Biochemist: A phenylalanine sits on a target loop between two cysteines, facing a 70-residue minibinder. The target is a CHC2-type zinc finger domain-containing protein from Helicobacter bilis.

Its sequence is: MIPKERIQEVKDKDLVNVCERLGIELQKNGRNYVAICPFHIENKASFTINTQKNLWYCFGCGEGGDTIKLYMKMKNVNFVKAIDELSTLA

The starting binder is: GKKKISKEILKKALKKLKALLENAGIDWDAFEEVLKAVDDSDDEDTYDKVADVLFDILEEVLKKKKKKKG

In silico complex, binder last:
């Protein structure tokens, strides 16, 4: 059982930083960041990060979520593993 | 920057999200106003406003996954 406090600490990790560590090339778009989505094939950017809410959403494929969801999908790991690995990201 | 979300992608996302909300029993009051705003403008400020609305709705959808809508 993972403590709620640890889950919250991991959720609060900055999505922009996490994406950069995962190799996602971001561009600033107003107050948000955009990228070509890593989860489906496209040639126009539709992956978006809202920095104030620390949430991401891909307008092209409809996937979205918080930092944990992103990490799980990028690394193909379960929730427990994602928390553990995100906890050690600087 | 060079990487911007196109008007067509934004409109597709809005319609898809409208459909998802309807399936969850959630009515989106401002949908037509937001869709019209995207249609009427190509400026960067409009894209920021639309993205803000979409993320507000995404946040609400994520909250609803924790509870059944009554």
């Amino acid at each position: 059982m993972i403590p709620k406090e640890r889950i919250q600490e991991v959720k609060d990790k900055d999505l922009v930083n996490v994406c950069e560590r995962l190799g996602i090339e971001l561009q600033k778009n107003g107050r948000n960041y955009v990228a070509i989505c890593p989860f489906h094939i496209e040639n126009k950017a539709s992956f978006t990060i809202n920095t104030q809410k620390n949430l991401w959403y891909c307008f092209g494929c409809g996937e979205g979520g918080d930092t944990i969801k992103l990490y799980m999908k990028m690394k193909n790991v379960n929730f427990v593993k994602a928390i553990d690995e995100l906890s050690t990201l600087a | 920057g060079k990487k911007k979300i196109s008007k067509e992608i934004l409109k597709k996302a809005l319609k898809k999200l409208k459909a998802l909300l309807e399936n969850a029993g959630i009515d989106w009051d401002a949908f037509e106003e937001v869709l019209k705003a995207v249609d009427d403008s190509d400026d960067e400020d409009t894209y920021d406003k639309v993205a803000d609305v979409l993320f507000d709705i995404l946040e609400e959808v994520l909250k609803k996954k924790k509870k059944k809508k009554g």

How do they meet?

Structural biologist: Every structure and outcome here is a computed prediction, with no measurement behind it. That ring is target Phe59, surrounded by binder Ile5, Ile9, Leu10, Ala13 and Leu54. On the binder's third helix, Phe55 rests against the target stretch from Thr48 to Tyr57, while Asp52 pairs with target Arg31, and Asp56 and Glu59 with target Lys53. Each design is built on and compared with the best so far, the template.

Biochemist: Is Glu44→Arg/Leu54→Ile/Leu58→Phe/Leu62→Lys worth synthesizing for tighter binding?

Structural biologist: Probably not; predicted binding is about the same, so the template stays. In the binder's third helix, Arg44 gains a hydrogen bond to target Asn29, Ile54 reaches target Tyr57, and Phe58 extends over target Gly64 and Gly65. Binder Lys62 gives up most of leucine's packing, perhaps cancelling those gains.

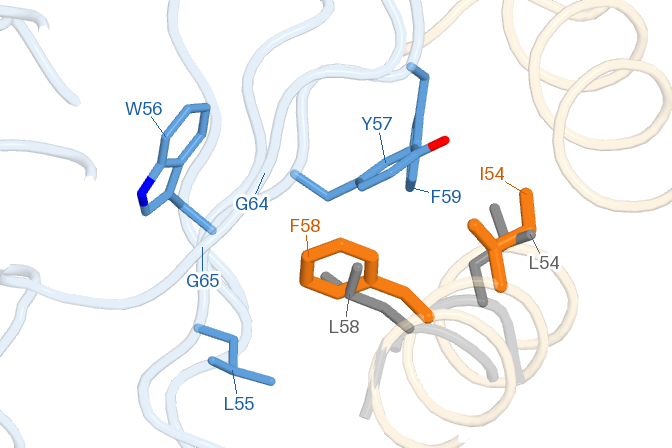
Leu58→Phe and Leu54→Ile, with old side chains gray, new ones orange, and target residues including Leu55, Tyr57 and Phe59 blue. Only one of the repeated predictions is pictured each time, with dashes for its possible hydrogen bonds; the text goes by what most predictions agree on, which may be fewer bonds.

Biochemist: Is Leu54→Met/Phe55→Gly bad news?

Structural biologist: Yes, predicted binding worsens, and the binder cannot be placed reliably. Glycine removes the ring lying against target Thr48, Trp56, Tyr57 and their neighbours, and tends to loosen helices. I suspect it more than the methionine.

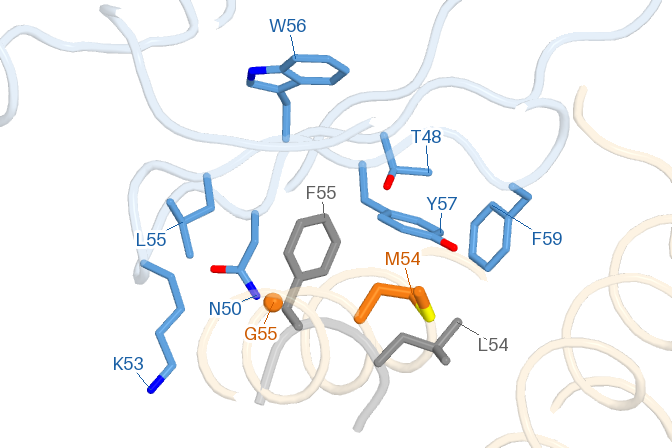
Phe55→Gly and Leu54→Met beside target Thr48, Tyr57 and Phe59.

Biochemist: Is Asp48→Glu/Asp52→Thr/Asp56→Met/Leu62→Ile a gain or a loss?

Structural biologist: A predicted loss, with no trustworthy arrangement to inspect. Threonine and methionine cannot replace the aspartates' salt bridges to target Arg31 and Lys53, a plausible cause among these four substitutions.

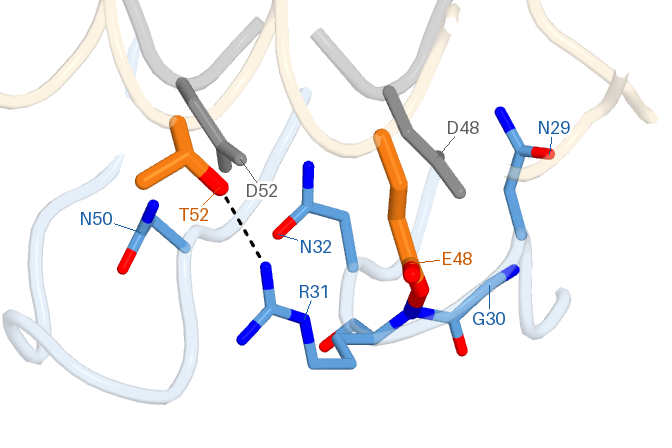
Asp48→Glu and Asp52→Thr near target Asn29, Arg31 and Asn32.

Biochemist: Does Leu58→Thr/Glu59→His leave binding intact?

Structural biologist: No, it impairs modelled binding and leaves the docking uncertain. Threonine offers target Leu55 and Tyr57 less hydrophobic surface, and histidine lacks the negative charge that pairs with target Lys53. Either could matter.

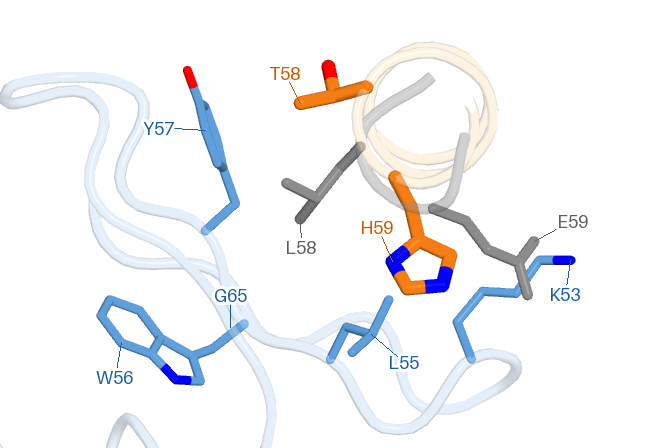
Leu58→Thr and Glu59→His with target Lys53, Leu55 and Tyr57.

Biochemist: Is Asp52→Glu/Phe55→Glu/Asp56→Gln/Glu59→Pro worth making?

Structural biologist: No, it is expected to bind worse, and no convincing complex emerges. A charge replaces the binder's central ring, both acidic partners of target Lys53 disappear, and proline may distort the third helix.

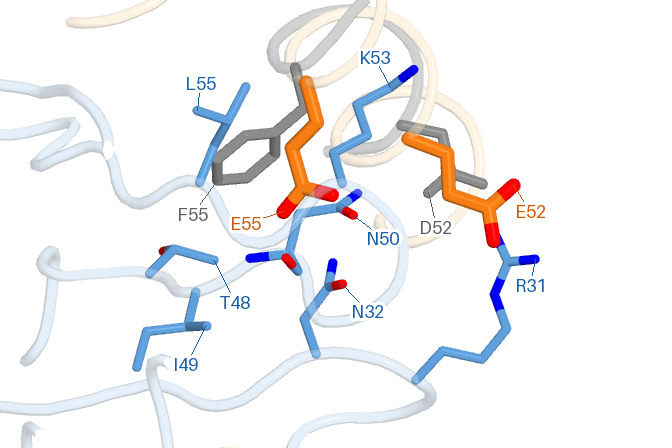
Phe55→Glu and Asp52→Glu laid onto the template's pose, near target Arg31, Thr48 and Asn50.

Biochemist: In the first helix, is Ala13→Leu/Lys16→Trp bad news?

Structural biologist: Yes, the prediction is worse, with the binder's position unresolved. In the template, binder Ala13 tucks against target Phe59 and binder Lys16 grazes target Gly60 and Cys61. Two bulkier residues may crowd that loop.

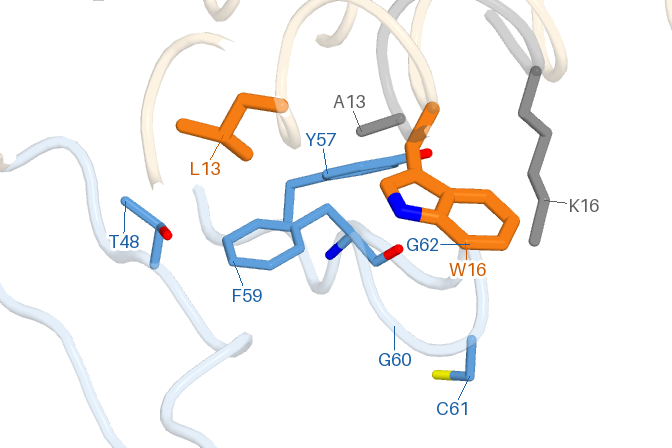
Lys16→Trp and Ala13→Leu beside target Phe59, Gly60 and Cys61.

Biochemist: Would you call Lys3→Leu/Lys16→Arg/Leu58→Phe/Lys65→Arg a gain or a loss?

Structural biologist: A large predicted gain, and all four substitutions enter the template. In the binder's opening loop, Lys3 only brushes target Ala45, whereas Leu3 nestles against target Gln27, Val34, Ala35 and Ala45, a mostly nonpolar patch suited to leucine. Its backbone also hydrogen-bonds to target Gln27 and Asn29.

Binder Arg16, with its broad array of donors, hydrogen-bonds to the backbone of target Phe59 and Gly60. Binder Phe58 keeps target Tyr57 and trades target Leu55 for Gly64 and Gly65, whose lack of side chains leaves room for a ring. Binder position 65 has no lasting contact either way. The contacts point toward the leucine and Arg16, but no substitution is isolated.

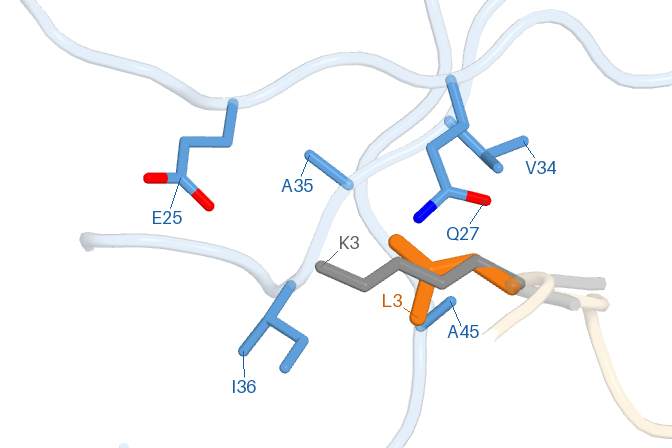
Lys3→Leu among target Gln27, Val34, Ala35 and Ala45.

Biochemist: Does binding survive Ala13→Gln/Asp27→Ser/Tyr47→Gln/Asp48→Gln intact?

Structural biologist: No, it is predicted to weaken. Binder Gln13 adds hydrogen bonds to target Tyr57 and Phe59, but Gln47 loses tyrosine's contact with target Asn29, and Gln48 loses aspartate's salt bridge to target Arg31. Binder position 27 stays off the interface. The opening loop also loses its hydrogen bonds to target Gln27, so the binder may be shifting.

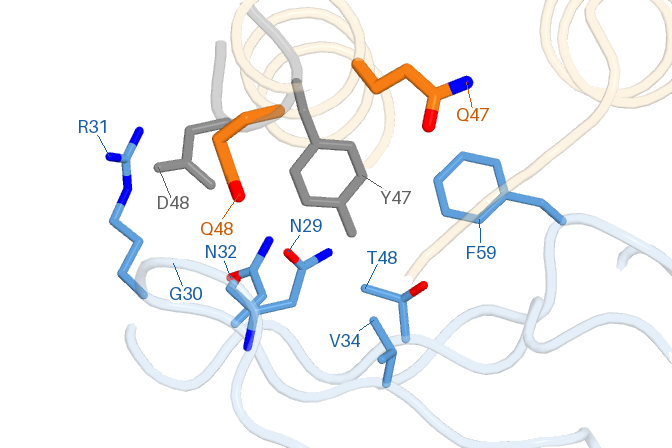
Asp48→Gln and Tyr47→Gln near target Asn29, Gly30 and Arg31.

Biochemist: Does Ile5→Ala/Leu17→Ile/Ala51→Ile/Leu62→Met merit synthesis?

Structural biologist: No, computed binding is worse. Binder Ile5 fills the space between target Val34, Ala45, Ser46 and Phe59; alanine makes only a backbone hydrogen bond to target Ala45. The other three positions keep or extend their contacts, making that lost packing the likeliest cause.

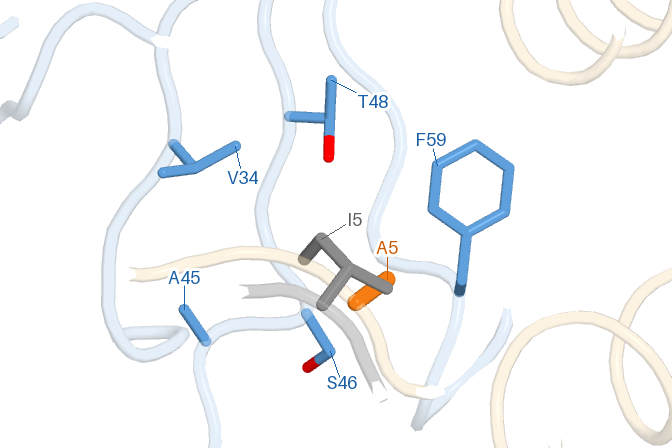
Ile5→Ala with target Val34, Ala45, Ser46 and Phe59.

Biochemist: Is Lys2→Asn/Lys12→Leu/Leu17→Ile/Ala51→Pro bad news?

Structural biologist: Yes, very bad in the prediction. The lysines hardly engage the target, binder Ile17 gains packing against target Tyr57, and binder Pro51 still meets target Phe59, so local contacts explain little. Proline may strain the third helix, and the opening loop sheds some contacts too.

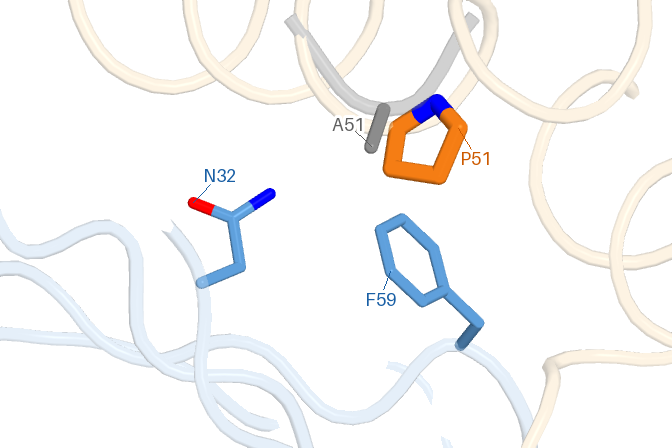
Ala51→Pro beside target Asn32 and Phe59.

Biochemist: Gain or loss for Gly1→Leu/Ala51→Ile?

Structural biologist: Seemingly neither; the prediction is a wash, and the template stays. Binder residue 1 bonds to target Gln27 through its backbone, which leucine preserves. Binder Ile51 keeps target Phe59 and adds Asn32, while binder Arg16 and Glu44 lose some contact.

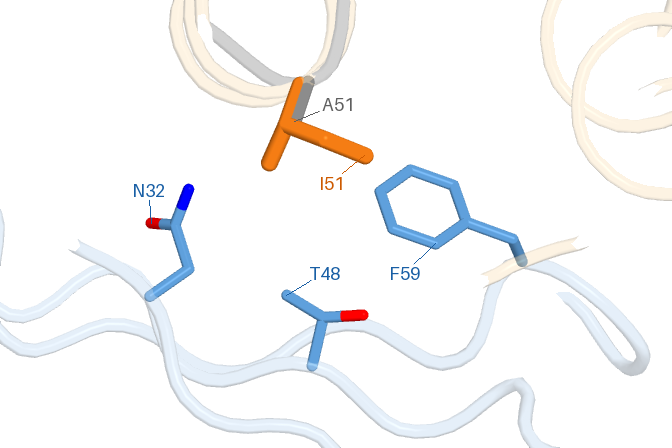
Ala51→Ile near target Asn32, Thr48 and Phe59.

Biochemist: Does Leu3→Asn/Lys66→Ala leave binding intact?

Structural biologist: No, modelled binding suffers. Binder Asn3 hydrogen-bonds to target Gln27 but abandons target Val34, Ala35 and Ala45. Removing binder Lys66 should, if anything, ease repulsion from target Lys11, so I infer that leucine's nonpolar packing matters.

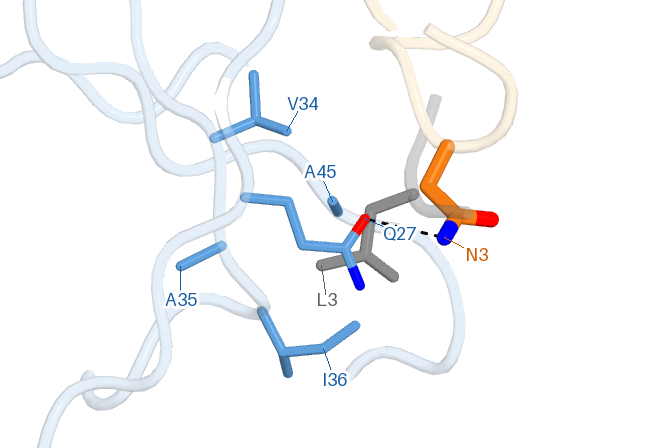
Leu3→Asn with target Gln27, Val34, Ala35 and Ala45.

Biochemist: Is Ala13→Val/Tyr47→Gln worth synthesizing?

Structural biologist: No, it is predicted to bind far worse. Binder residue 13 moves from target Phe59 to Tyr57, binder Gln47 loses target Asn29, and binder Leu3 slips off target Gln27 and Ala35. Branched valine may fit poorly where the helix approaches so closely, though the missing tyrosine could contribute.

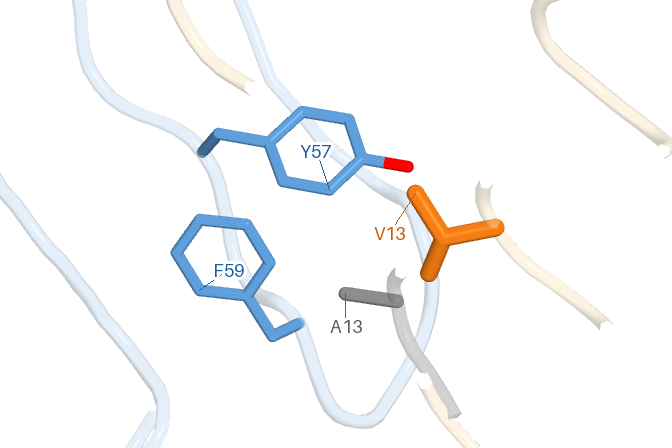
Ala13→Val beside target Tyr57 and Phe59.

Biochemist: Does Ala13→Leu/Phe55→Asn spell bad news?

Structural biologist: Yes, a large predicted loss, without a dependable binding mode. Small, polar asparagine is unlikely to cover the ring's broad footprint, which in this template includes target Phe59. Leucine may again crowd that same target residue.

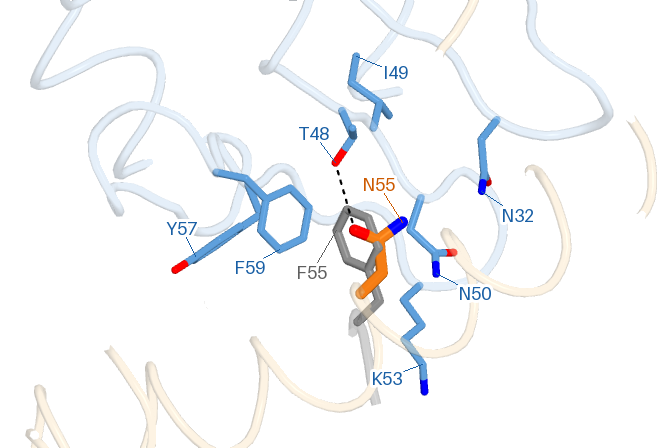
Phe55→Asn among target Thr48, Asn50, Tyr57 and Phe59.

Biochemist: Is Gly1→Tyr/Arg16→His a gain or a loss?

Structural biologist: A loss, as modelled. Binder Tyr1 keeps the backbone bond to target Gln27. Binder His16 bonds to target Tyr57 but loses arginine's bonds to the backbone of target Phe59 and Gly60, perhaps for lack of reach. Binder Asp48 also loses its salt bridge.

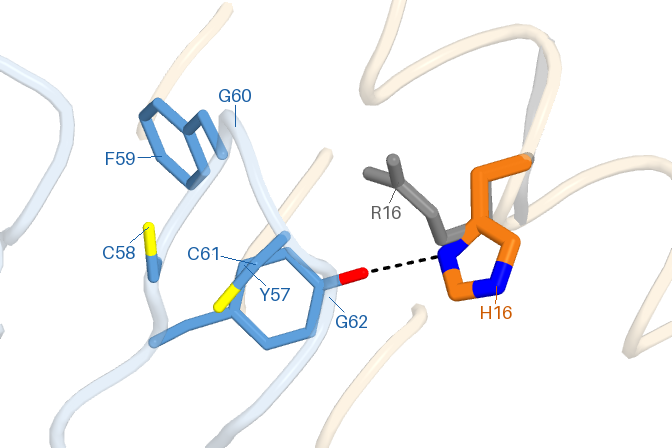
Arg16→His near target Tyr57, Phe59, Gly60 and Gly62.

Biochemist: Is binding intact after Lys4→Asn/Ile5→Glu/Ile9→Met/Arg16→Thr?

Structural biologist: No, predicted binding falls sharply. Binder Glu5 exchanges hydrophobic packing for a salt bridge to target Lys44, which binder Met9 no longer touches. Binder Thr16 loses arginine's hydrogen bonds, and position 4 loses a marginal contact. With binder Leu3 also leaving target Gln27, the new charge pair seems poor compensation.

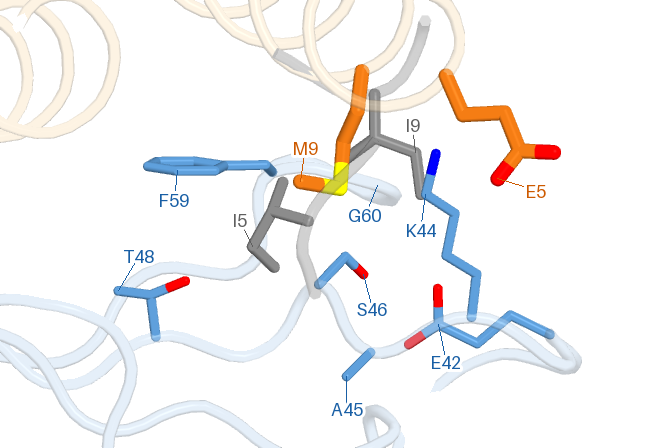
Ile9→Met and Ile5→Glu with target Lys44, Ser46 and Phe59.

Biochemist: Is Leu20→Met/Asp48→Gln worth making?

Structural biologist: Likely yes; predicted binding improves, and this becomes the template. The contacts do not explain why. Binder residue 20 has no consistent target partner before or after. Binder Gln48 keeps the packing and backbone hydrogen bond with target Arg31 but gives up the salt bridge. The same glutamine appears in an earlier, poorer design, so I cannot credit either substitution alone.

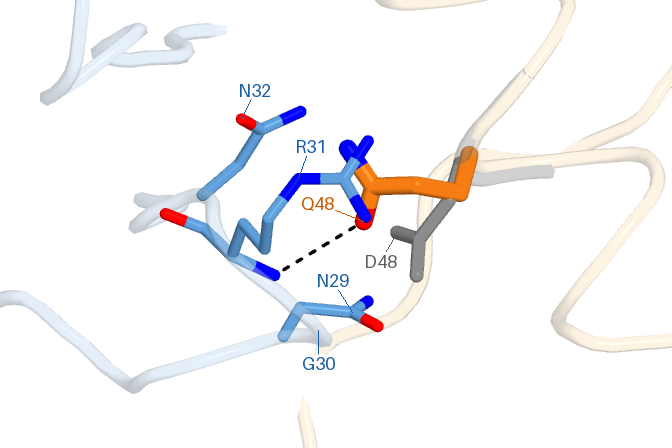
Asp48→Gln beside target Gly30, Arg31 and Asn32.

Biochemist: Is Glu44→Ala/Lys66→Glu bad news?

Structural biologist: Neither good nor bad in the prediction, so the template stays. Binder Glu66 turns a like-charge encounter with target Lys11 into a salt bridge, while binder Ala44 loses a hydrogen bond to the backbone of target Gly30. These may cancel, or both may matter little.

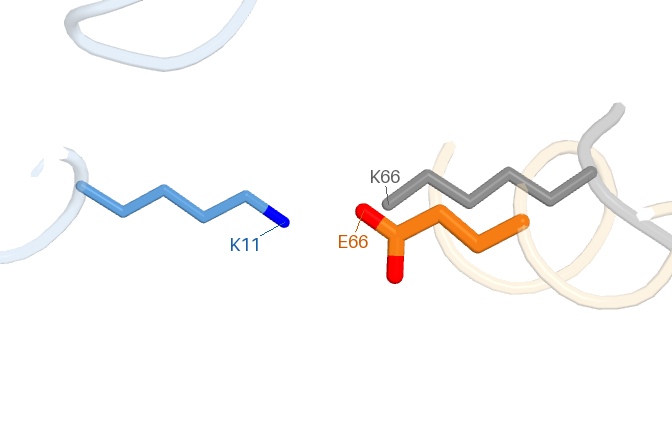
Lys66→Glu with target Lys11.

Biochemist: Is Lys2→Asp/Arg16→Phe/Tyr47→Asn/Glu59→Gln a gain or a loss?

Structural biologist: A large computed loss, with no reliable placement. Phenylalanine cannot supply arginine's hydrogen bonds to the target loop, asparagine removes the ring against target Asn29, and glutamine cannot form a salt bridge with target Lys53. Any could contribute; binder Lys2 only skims target Gln27.

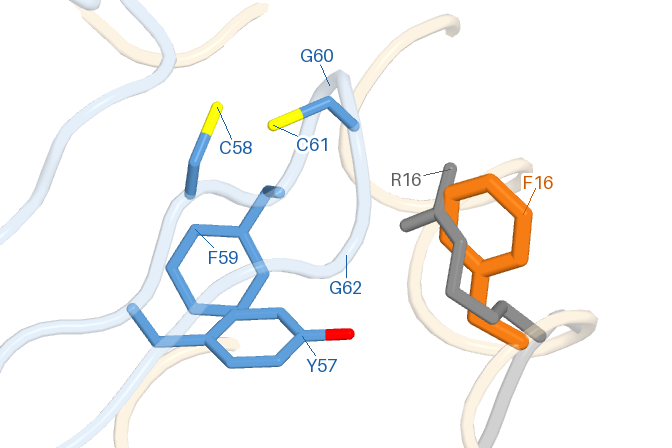
Arg16→Phe near target Phe59, Gly60 and Cys61.

Biochemist: Which design is best overall?

Structural biologist: The one carrying Lys3→Leu/Lys16→Arg/Leu20→Met/Asp48→Gln/Leu58→Phe/Lys65→Arg. It is predicted to bind far better than the start, with a confidently modelled interface.

Its sequence is: GKLKISKEILKKALKRLKAMLENAGIDWDAFEEVLKAVDDSDDEDTYQKVADVLFDIFEEVLKKRKKKKG

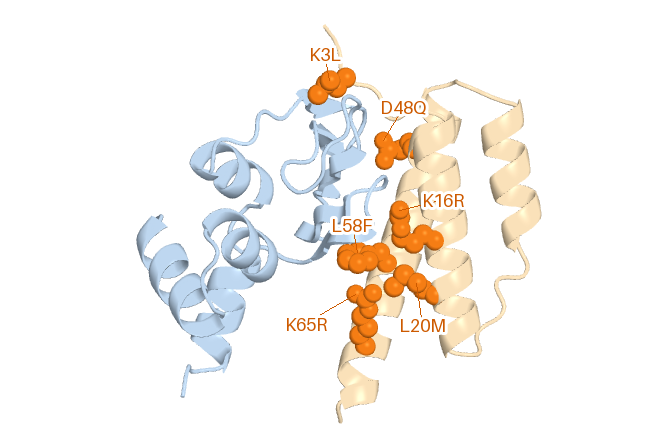
The final complex, with the target pale blue, the binder pale orange, and side chains that differ from the start as orange spheres.

Biochemist: So what does this target want from a binder?

Structural biologist: The predictions favor a hydrophobic collar around target Phe59, formed by binder Ile5, Ile9, Leu10, Leu54 and a small Ala13. They favor an aromatic ring at binder position 55 against the target's strands, leucine at binder position 3 for the patch around target Val34, and arginine at binder position 16 for the target loop's backbone. Acids at binder positions 52, 56 and 59 complement target Arg31 and Lys53, while binder Tyr47 and a large hydrophobic residue at 58 extend the packing. Binder position 48 needs no charge.

Because substitutions come in groups, these preferences are inferences. Within the binder, the predictions argue against enlarging Ala13, putting small or polar residues at 3, 5 or 55, replacing Arg16 or Tyr47, removing the acids facing target Lys53, and placing proline in the third helix.